# Interface edits in a nanobody designed against a molybdopterin synthase subunit

Target, the molybdopterin synthase sulfur carrier subunit from a Deltaproteobacteria bacterium: MGTNTSASPRKQFFPEAIRMRITLRYFAAVREKLRRSEEERDLPAGATVRTVWEMLVQEHPELSVMEKSMSFAVAQEYVDRDHPLQDNDELACIPPVSGGR

Starting binder, a 116-residue nanobody (VHH): EVQLVESGGGQVETGGSLRLSCQASGSISRFFFIAWFRQRPGKEREFVATIDSKYGSTTYGSSVKGRFTISRDNAKSTVYLQMNSLKPEDTAVYYCYAFGLGEHSWGQGTQVTVSS

A model of the two together, with the target as the first chain:
Amino acid sequence: MGTNTSASPRKQFFPEAIRMRITLRYFAAVREKLRRSEEERDLPAGATVRTVWEMLVQEHPELSVMEKSMSFAVAQEYVDRDHPLQDNDELACIPPVSGGR
Amino acid sequence: EVQLVESGGGQVETGGSLRLSCQASGSISRFFFIAWFRQRPGKEREFVATIDSKYGSTTYGSSVKGRFTISRDNAKSTVYLQMNSLKPEDTAVYYCYAFGLGEHSWGQGTQVTVSS
């Protein structure tokens, strides 16, 4: 959420009615590569887990090495990449643990 | 700056069908997804359906699930919305929307009117 005066003059806009605020929670190697444990993102309605992961990979290409092995959870339940996100969801991005899994 | 142009709107009786098209001026594969939204009279714009550009996975709003189908033809840079079993409450301006990294675009909208 930005202001109209002192913030960036133009950002990606979508109407408030379709805006979702999502909390992303990062674990293990993802937390290490991103150097943070969580952040919030604004996304348009219709976004999925896949949308988020693809955004993160485009912003941080080093994440692509673990793409096939990533797990995701919403409301403490594992979900697939096609899972639609809802306003105020918390999405956990969980990479594989070391040790041969 | 992709341009999106909707077509296929019009007037139809309750129970009828319409197919909307959304033509993009460039490849749609660079976006995360393409979606349809609608704005019913006196309401805010609301989600209708989405199709993931890379994998083609689809998601629907609860009020249209089972009646509407989103699809795409990447070679034609076109996304479709097949609307069956139309009801008066489906009357709205329907908008095509493309969402990508640092980029999004709306079409101008196409009016759908469902008469009783």

The site comprised a helical face of the target, presenting Arg50, Thr51, Glu54, Met55, Gln58 and Glu59, the preceding stretch from Leu43 to Ala47, and loops around Phe13 to Ile18 and Asp82. In the starting design, the binder's three complementarity-determining regions (CDRs) met the helix and its surroundings, while framework residues lay against target Pro15, Ala17, Ile18, Ala45 and Gly46. Residues were numbered sequentially along each chain, without an antibody numbering scheme. All structures and changes in binding were computed, and none was checked by experiment.

Variant 1. For the p.Gly102Phe variant, predicted binding to the target was essentially unchanged. Neither glycine nor phenylalanine at this CDR3 position kept a steady contact with the target, although binder Tyr97 gained one with target Phe14. The added ring apparently found no surface to settle on, and the starting design remained the running best.

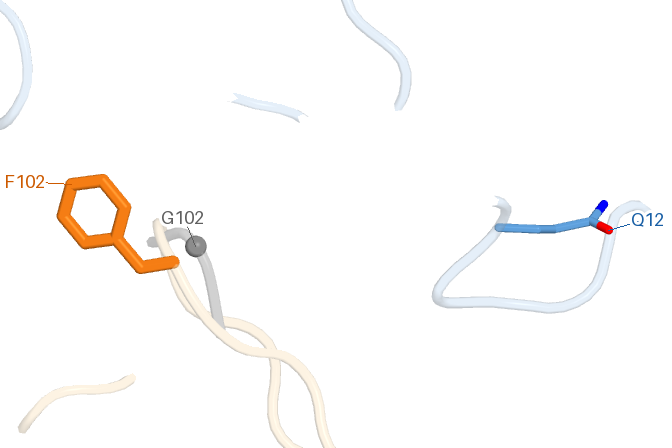
The p.Gly102Phe edit, with the old residue in gray, the new side chain in orange and target Gln12 in blue. In every panel, a dashed line is a polar contact in that particular model; only those that persist from model to model count as bonds in the text.

Variant 2. Once p.Tyr97Trp was made, the binder was expected to grip the target more loosely than the running best did. In CDR3, Tyr97 had rested on target Pro44, whereas tryptophan also reached Phe14, Pro15 and Ile18. The binder shifted, gaining further contacts with that loop but losing others with target Ala17, Ala45 and Thr51. The larger ring may have disturbed the overall fit, and it was not kept.

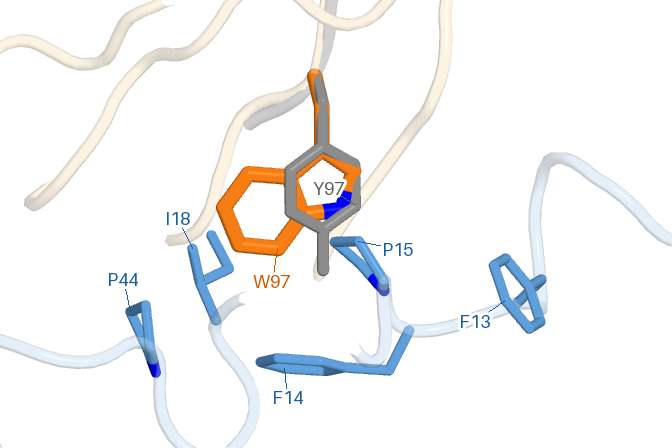
The p.Tyr97Trp edit beside target Phe14, Pro15, Ile18 and Pro44, with the old binder laid onto the new pose.

Variant 3. With p.Phe32Arg in the sequence, computed affinity was far lower. Binder Phe32, in CDR1, had covered Thr51, Glu54, Met55 and Gln58 on the target helix, but the arginine variant could not be placed reliably. A charged group was probably a poor match for the methionine and the nonpolar parts of its neighbours, despite the nearby glutamate. The edit was discarded.

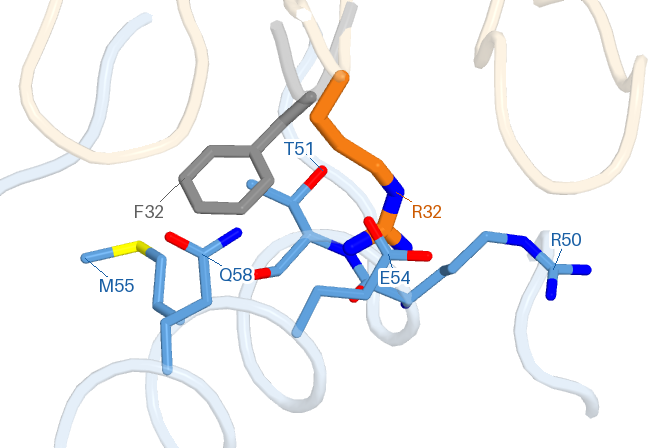
The p.Phe32Arg variant laid onto the earlier pose, with target Arg50, Thr51, Glu54, Met55 and Gln58.

Variant 4. In this binder, p.Leu101Ile did not appreciably alter modelled binding. Leucine at this CDR3 position had touched target Gln58 and Glu59, and isoleucine retained only Gln58. The contact with the glutamate therefore seemed to contribute little, and the running best stood.

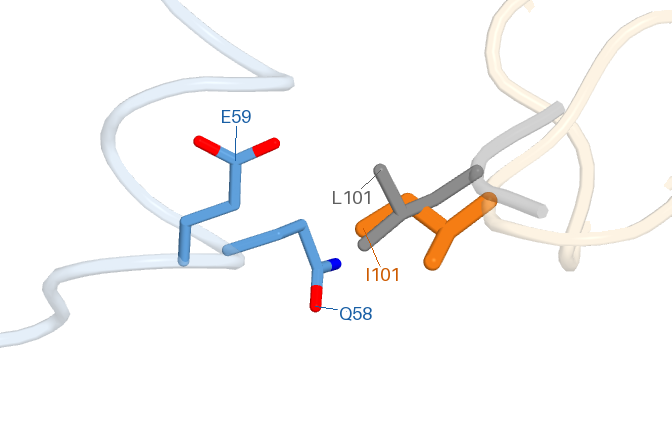
The p.Leu101Ile edit beside target Gln58 and Glu59.

Variant 5. Compared with the running best, the binder carrying p.Asp52Trp, p.Ser57Arg and p.Leu101Gly showed a large loss of predicted affinity. In CDR2, Asp52 had sat near the like charge of target Glu54, and Ser57 had hydrogen-bonded to target Asp82; in CDR3, Leu101 had met target Gln58 and Glu59. No dependable arrangement of the new complex emerged. Added bulk in CDR2 or greater flexibility in CDR3 could have been responsible, but the effects were inseparable, and all three edits were dropped.

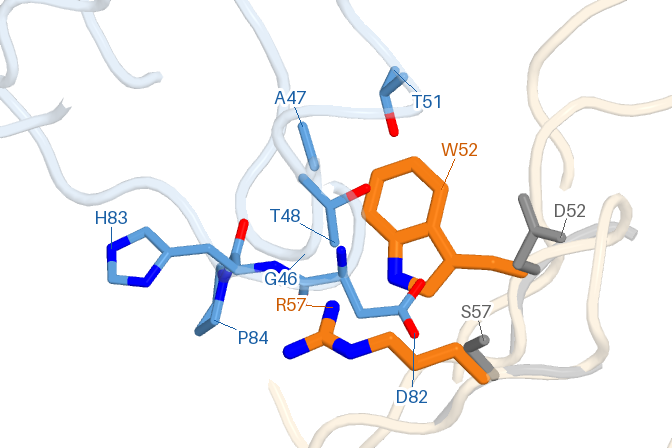
The p.Asp52Trp and p.Ser57Arg edits laid onto the earlier pose, with target Gly46, Thr48, Thr51, Asp82 and Pro84.

Variant 6. For the p.Leu101Ala variant, predicted binding improved. Where binder Leu101 had lain against target Gln58 and Glu59, alanine only grazed Gln58, so added contact did not explain the gain. A small side chain may have suited this polar end of the helix better than a bulky hydrophobic one, which can screen polar groups from water. This variant became the running best.

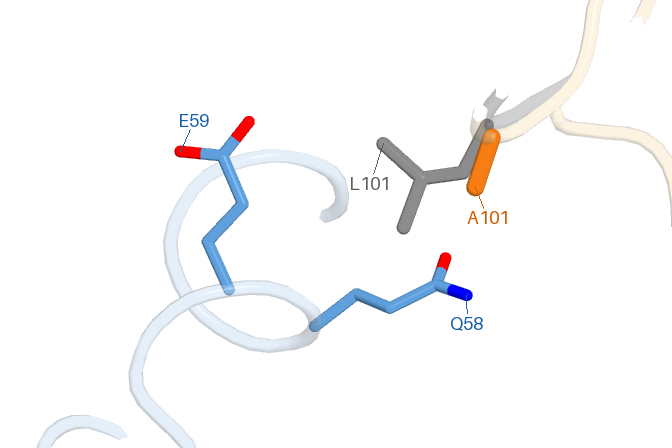
The p.Leu101Ala edit with target Gln58 and Glu59.

Variant 7. After p.Ser57Gly, the binder was expected to hold the target about as tightly as the running best did. Removing the CDR2 hydroxyl reduced a hydrogen bond with target Asp82 to a marginal contact, while binder Trp106 picked up target Phe14. The bond was probably worth little, as is common where water can replace a partner. Serine was retained.

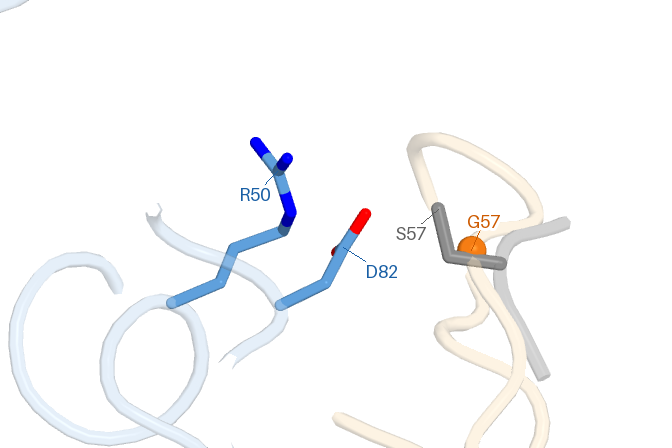
The p.Ser57Gly edit with target Arg50 and Asp82.

Variant 8. Once p.Ala101Ser was in the sequence, computed affinity was about the same. Both CDR3 residues merely brushed target Gln58, and the hydroxyl added no new interaction. Together with the leucine and isoleucine results, this suggested that size mattered more than polarity here. Alanine stayed.

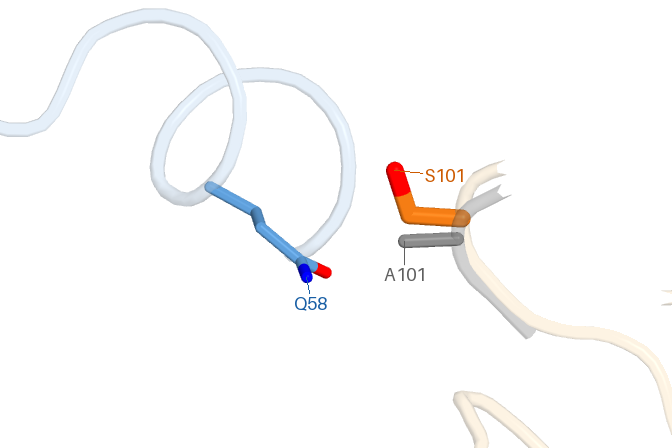
The p.Ala101Ser edit beside target Gln58.

Variant 9. In this binder, p.Tyr55Phe reduced modelled binding. The CDR2 ring lay against target Arg50 with or without its hydroxyl, so the contacts did not account for the loss. Tyrosine's polar tip may have been better suited to this charged part of the target, and it was retained.

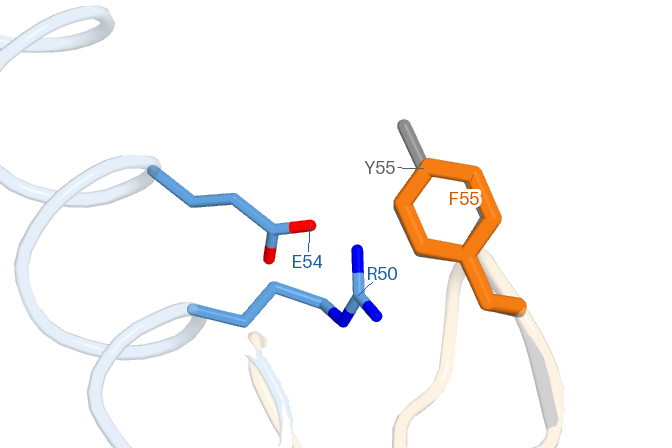
The p.Tyr55Phe edit with target Arg50 and Glu54.

Variant 10. Relative to the running best, the binder carrying p.Phe32Asn showed a loss of predicted affinity. The CDR1 phenylalanine had pressed against target Glu54, Met55 and Gln58, whereas asparagine only skimmed those residues and Thr51. The short, polar amide presumably left the surface around the methionine poorly covered. The edit was not carried forward.

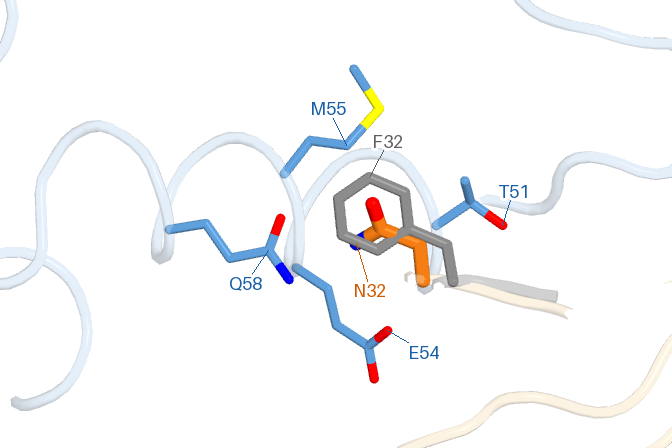
The p.Phe32Asn edit beside target Thr51, Glu54, Met55 and Gln58.

Variant 11. For the p.Phe32Ile variant, binding was predicted to improve. Isoleucine preserved the CDR1 contacts with target Glu54, Met55 and Gln58. Binder Arg30 and Ala101 gained backbone hydrogen bonds to target Gln58, and binder Arg45 reached target Pro15, while binder Phe37, Thr50 and Thr59 lost contact with target Ala45, Gly46 and Pro84, respectively. A more compact hydrophobic side chain plausibly covered the same patch while letting the loops approach the helix. This variant became the running best.

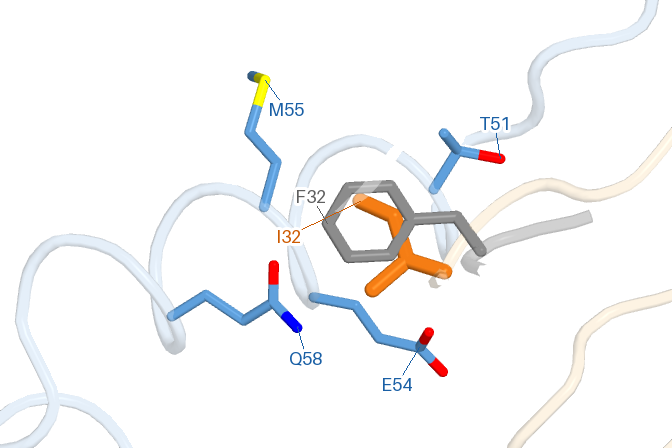
The p.Phe32Ile edit beside target Thr51, Glu54, Met55 and Gln58.

Variant 12. When p.Gly102Phe was made in this background, the binder was expected to grip about as tightly as the running best did. The CDR3 glycine had lacked a steady partner, but the ring now reached target Gln58 and Glu59. Binder Phe37, Thr50 and Phe99 gained contacts with target Ala45, Gly46 and Leu43, respectively, and binder Phe33 lost target Gly46. The extra packing brought no evident benefit, and the running best stood.

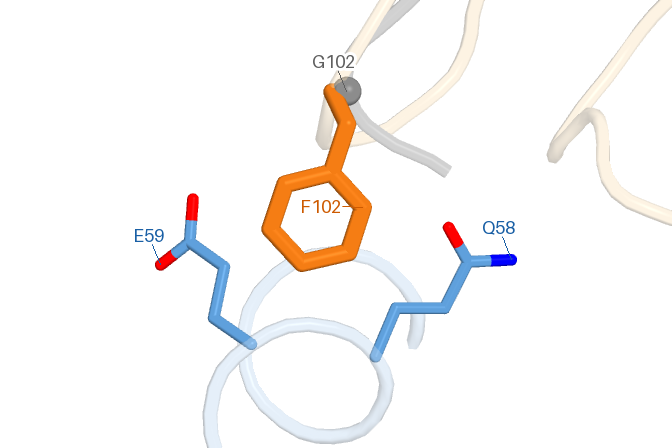
The p.Gly102Phe edit with target Gln58 and Glu59.

Variant 13. With p.Ile32Trp in the sequence, computed affinity was much lower. Tryptophan still met target Glu54, Met55 and Gln58, but the binder moved, losing both backbone hydrogen bonds to Gln58 and the contact between its Arg45 and target Pro15. New contacts, including a salt bridge from binder Asp52 to target Arg50, did not compensate. The indole was probably too large for CDR1 to sit close to the helix, and isoleucine was kept.

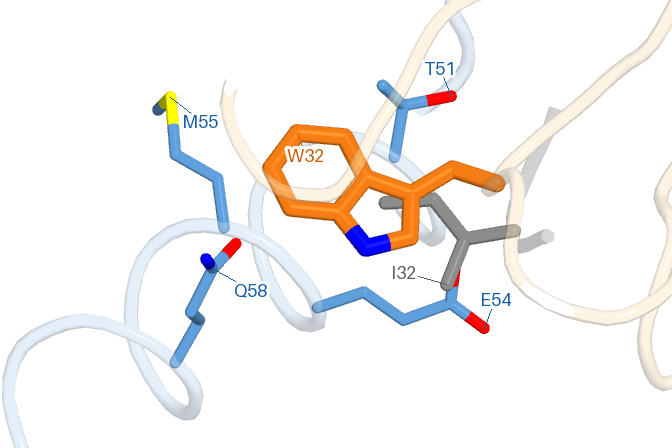
The p.Ile32Trp edit beside target Thr51, Glu54, Met55 and Gln58.

Variant 14. In this binder, p.Phe99Trp left modelled binding about where it was. The CDR3 phenylalanine made only a glancing contact with target Met55 in the running best, whereas tryptophan spread across Leu43, Pro44, Thr51 and Met55. This largely nonpolar patch appeared to have room for either ring, though the contacts did not explain why broader coverage gave no advantage. Phenylalanine remained.

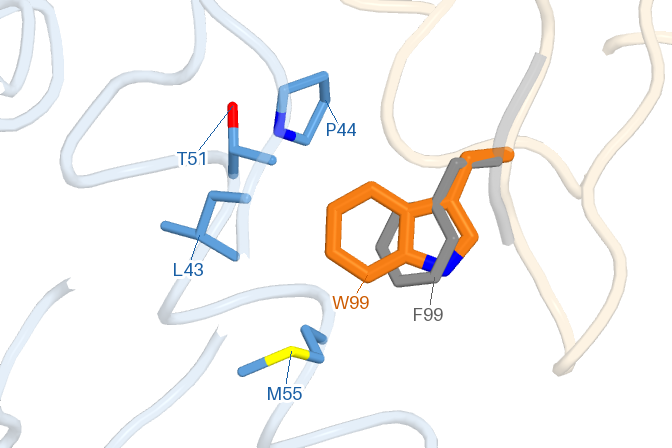
The p.Phe99Trp edit with target Leu43, Pro44, Thr51 and Met55.

Variant 15. Against the running best, the binder carrying p.Phe33Leu, p.Gly102Phe and p.His104Gln showed a gain in predicted affinity. In CDR1, Phe33 had touched target Pro44, Gly46, Ala47 and Thr51, of which leucine kept only Ala47. In CDR3, Phe102 added contacts with target Gln58 and Glu59, and Gln104 leaned on target Phe13 as histidine had. Binder Thr50 and Phe99 regained target Gly46 and Leu43, respectively, and binder Thr59 hydrogen-bonded to the backbone of that glycine. The smaller leucine may have let CDR2 settle closer, but no single edit could be credited, and p.Gly102Phe alone had been neutral. All three entered the running best.

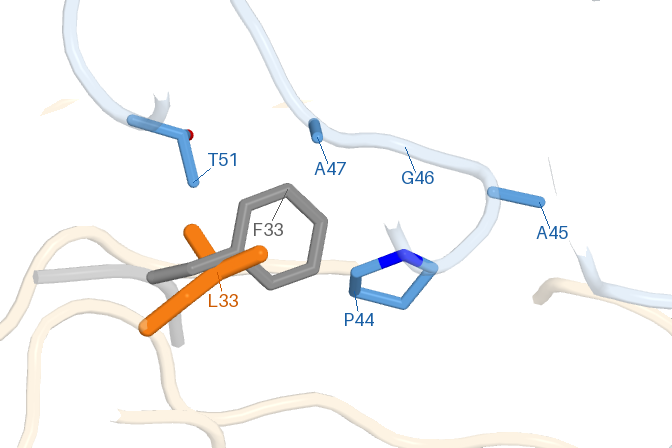
The p.Phe33Leu edit beside target Pro44, Ala45, Gly46, Ala47 and Thr51.

Variant 16. For the p.Phe99Trp variant of this design, predicted binding persisted roughly unchanged. Both CDR3 rings covered target Leu43, Pro44, Thr51 and Met55, and binder Leu33 gained a contact with target Pro44. Phenylalanine seemed sufficient for the patch and was kept.

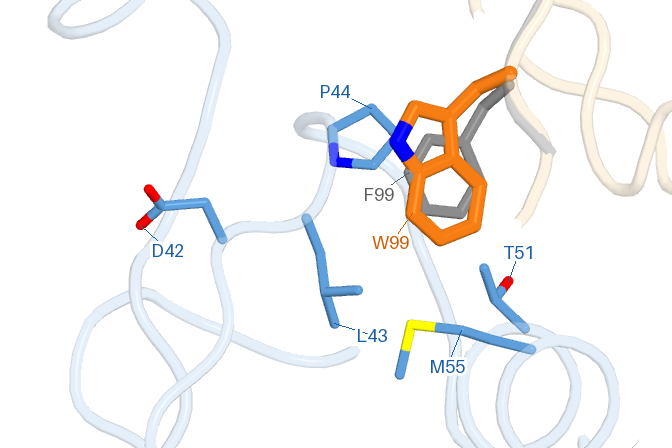
The p.Phe99Trp edit with target Asp42, Leu43, Pro44, Thr51 and Met55.

Variant 17. Once p.Phe102Tyr was made, the binder was expected to hold the target about as firmly as the running best did. Phenylalanine at this CDR3 position had lain along target Gln58 and Glu59, and tyrosine retained only Glu59, with no new hydrogen bond. The position appeared tolerant, and the edit was not adopted.

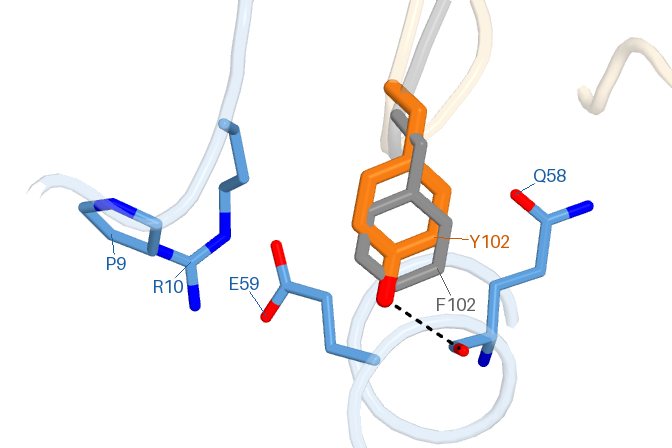
The p.Phe102Tyr edit with target Pro9, Arg10, Gln58 and Glu59.

The best design overall was variant 15, which carried p.Phe32Ile, p.Phe33Leu, p.Leu101Ala, p.Gly102Phe and p.His104Gln. Its predicted binding was far better than that of the starting design, and its interface was modelled with confidence.

Final binder: EVQLVESGGGQVETGGSLRLSCQASGSISRFILIAWFRQRPGKEREFVATIDSKYGSTTYGSSVKGRFTISRDNAKSTVYLQMNSLKPEDTAVYYCYAFGAFEQSWGQGTQVTVSS

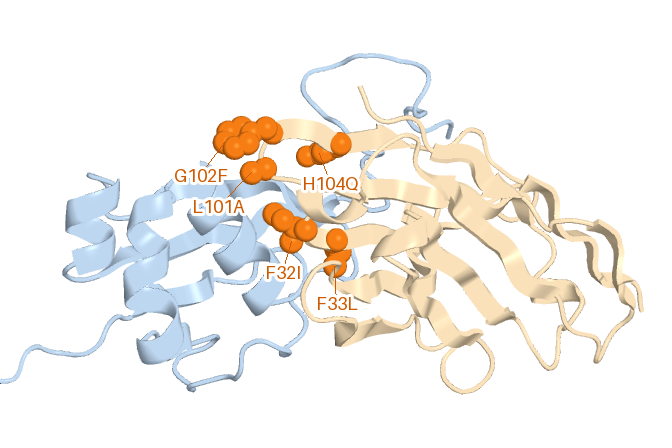
The whole final complex, with the target in pale blue, the binder in pale orange and the side chains that differ from the start as orange spheres.

Taken together, the predictions favored a binder that fitted closely against the target helix. Binder position 32, facing target Thr51, Glu54, Met55 and Gln58, called for a medium-sized hydrophobic side chain, with isoleucine preferred to phenylalanine. Binder position 101 did best with a small residue, alanine or serine, and in the final model binder Arg30 and Ala101 both made backbone hydrogen bonds to target Gln58. Tyrosine was preferred to phenylalanine at binder position 55, where it finally lay against target Arg50 and Glu54 and hydrogen-bonded to Glu67.

Beside the helix, the predictions favored tyrosine over tryptophan at binder position 97, against target Phe14 and Pro44, and accepted phenylalanine or tryptophan at position 99. Binder Leu33, Phe102 and Gln104 were supported only as a set. The remaining interface included hydrogen bonds from binder Thr50 and Thr59 to the backbone of target Gly46, and packing by framework Phe37, Phe47 and Trp106, none of which was varied. The changes to avoid, by these predictions, were charged, short polar or oversized residues at binder position 32, added bulk at 97, loss of the hydroxyl at 55, and the combination of bulky residues at 52 and 57 with glycine at 101. More contact did not by itself mean stronger predicted binding.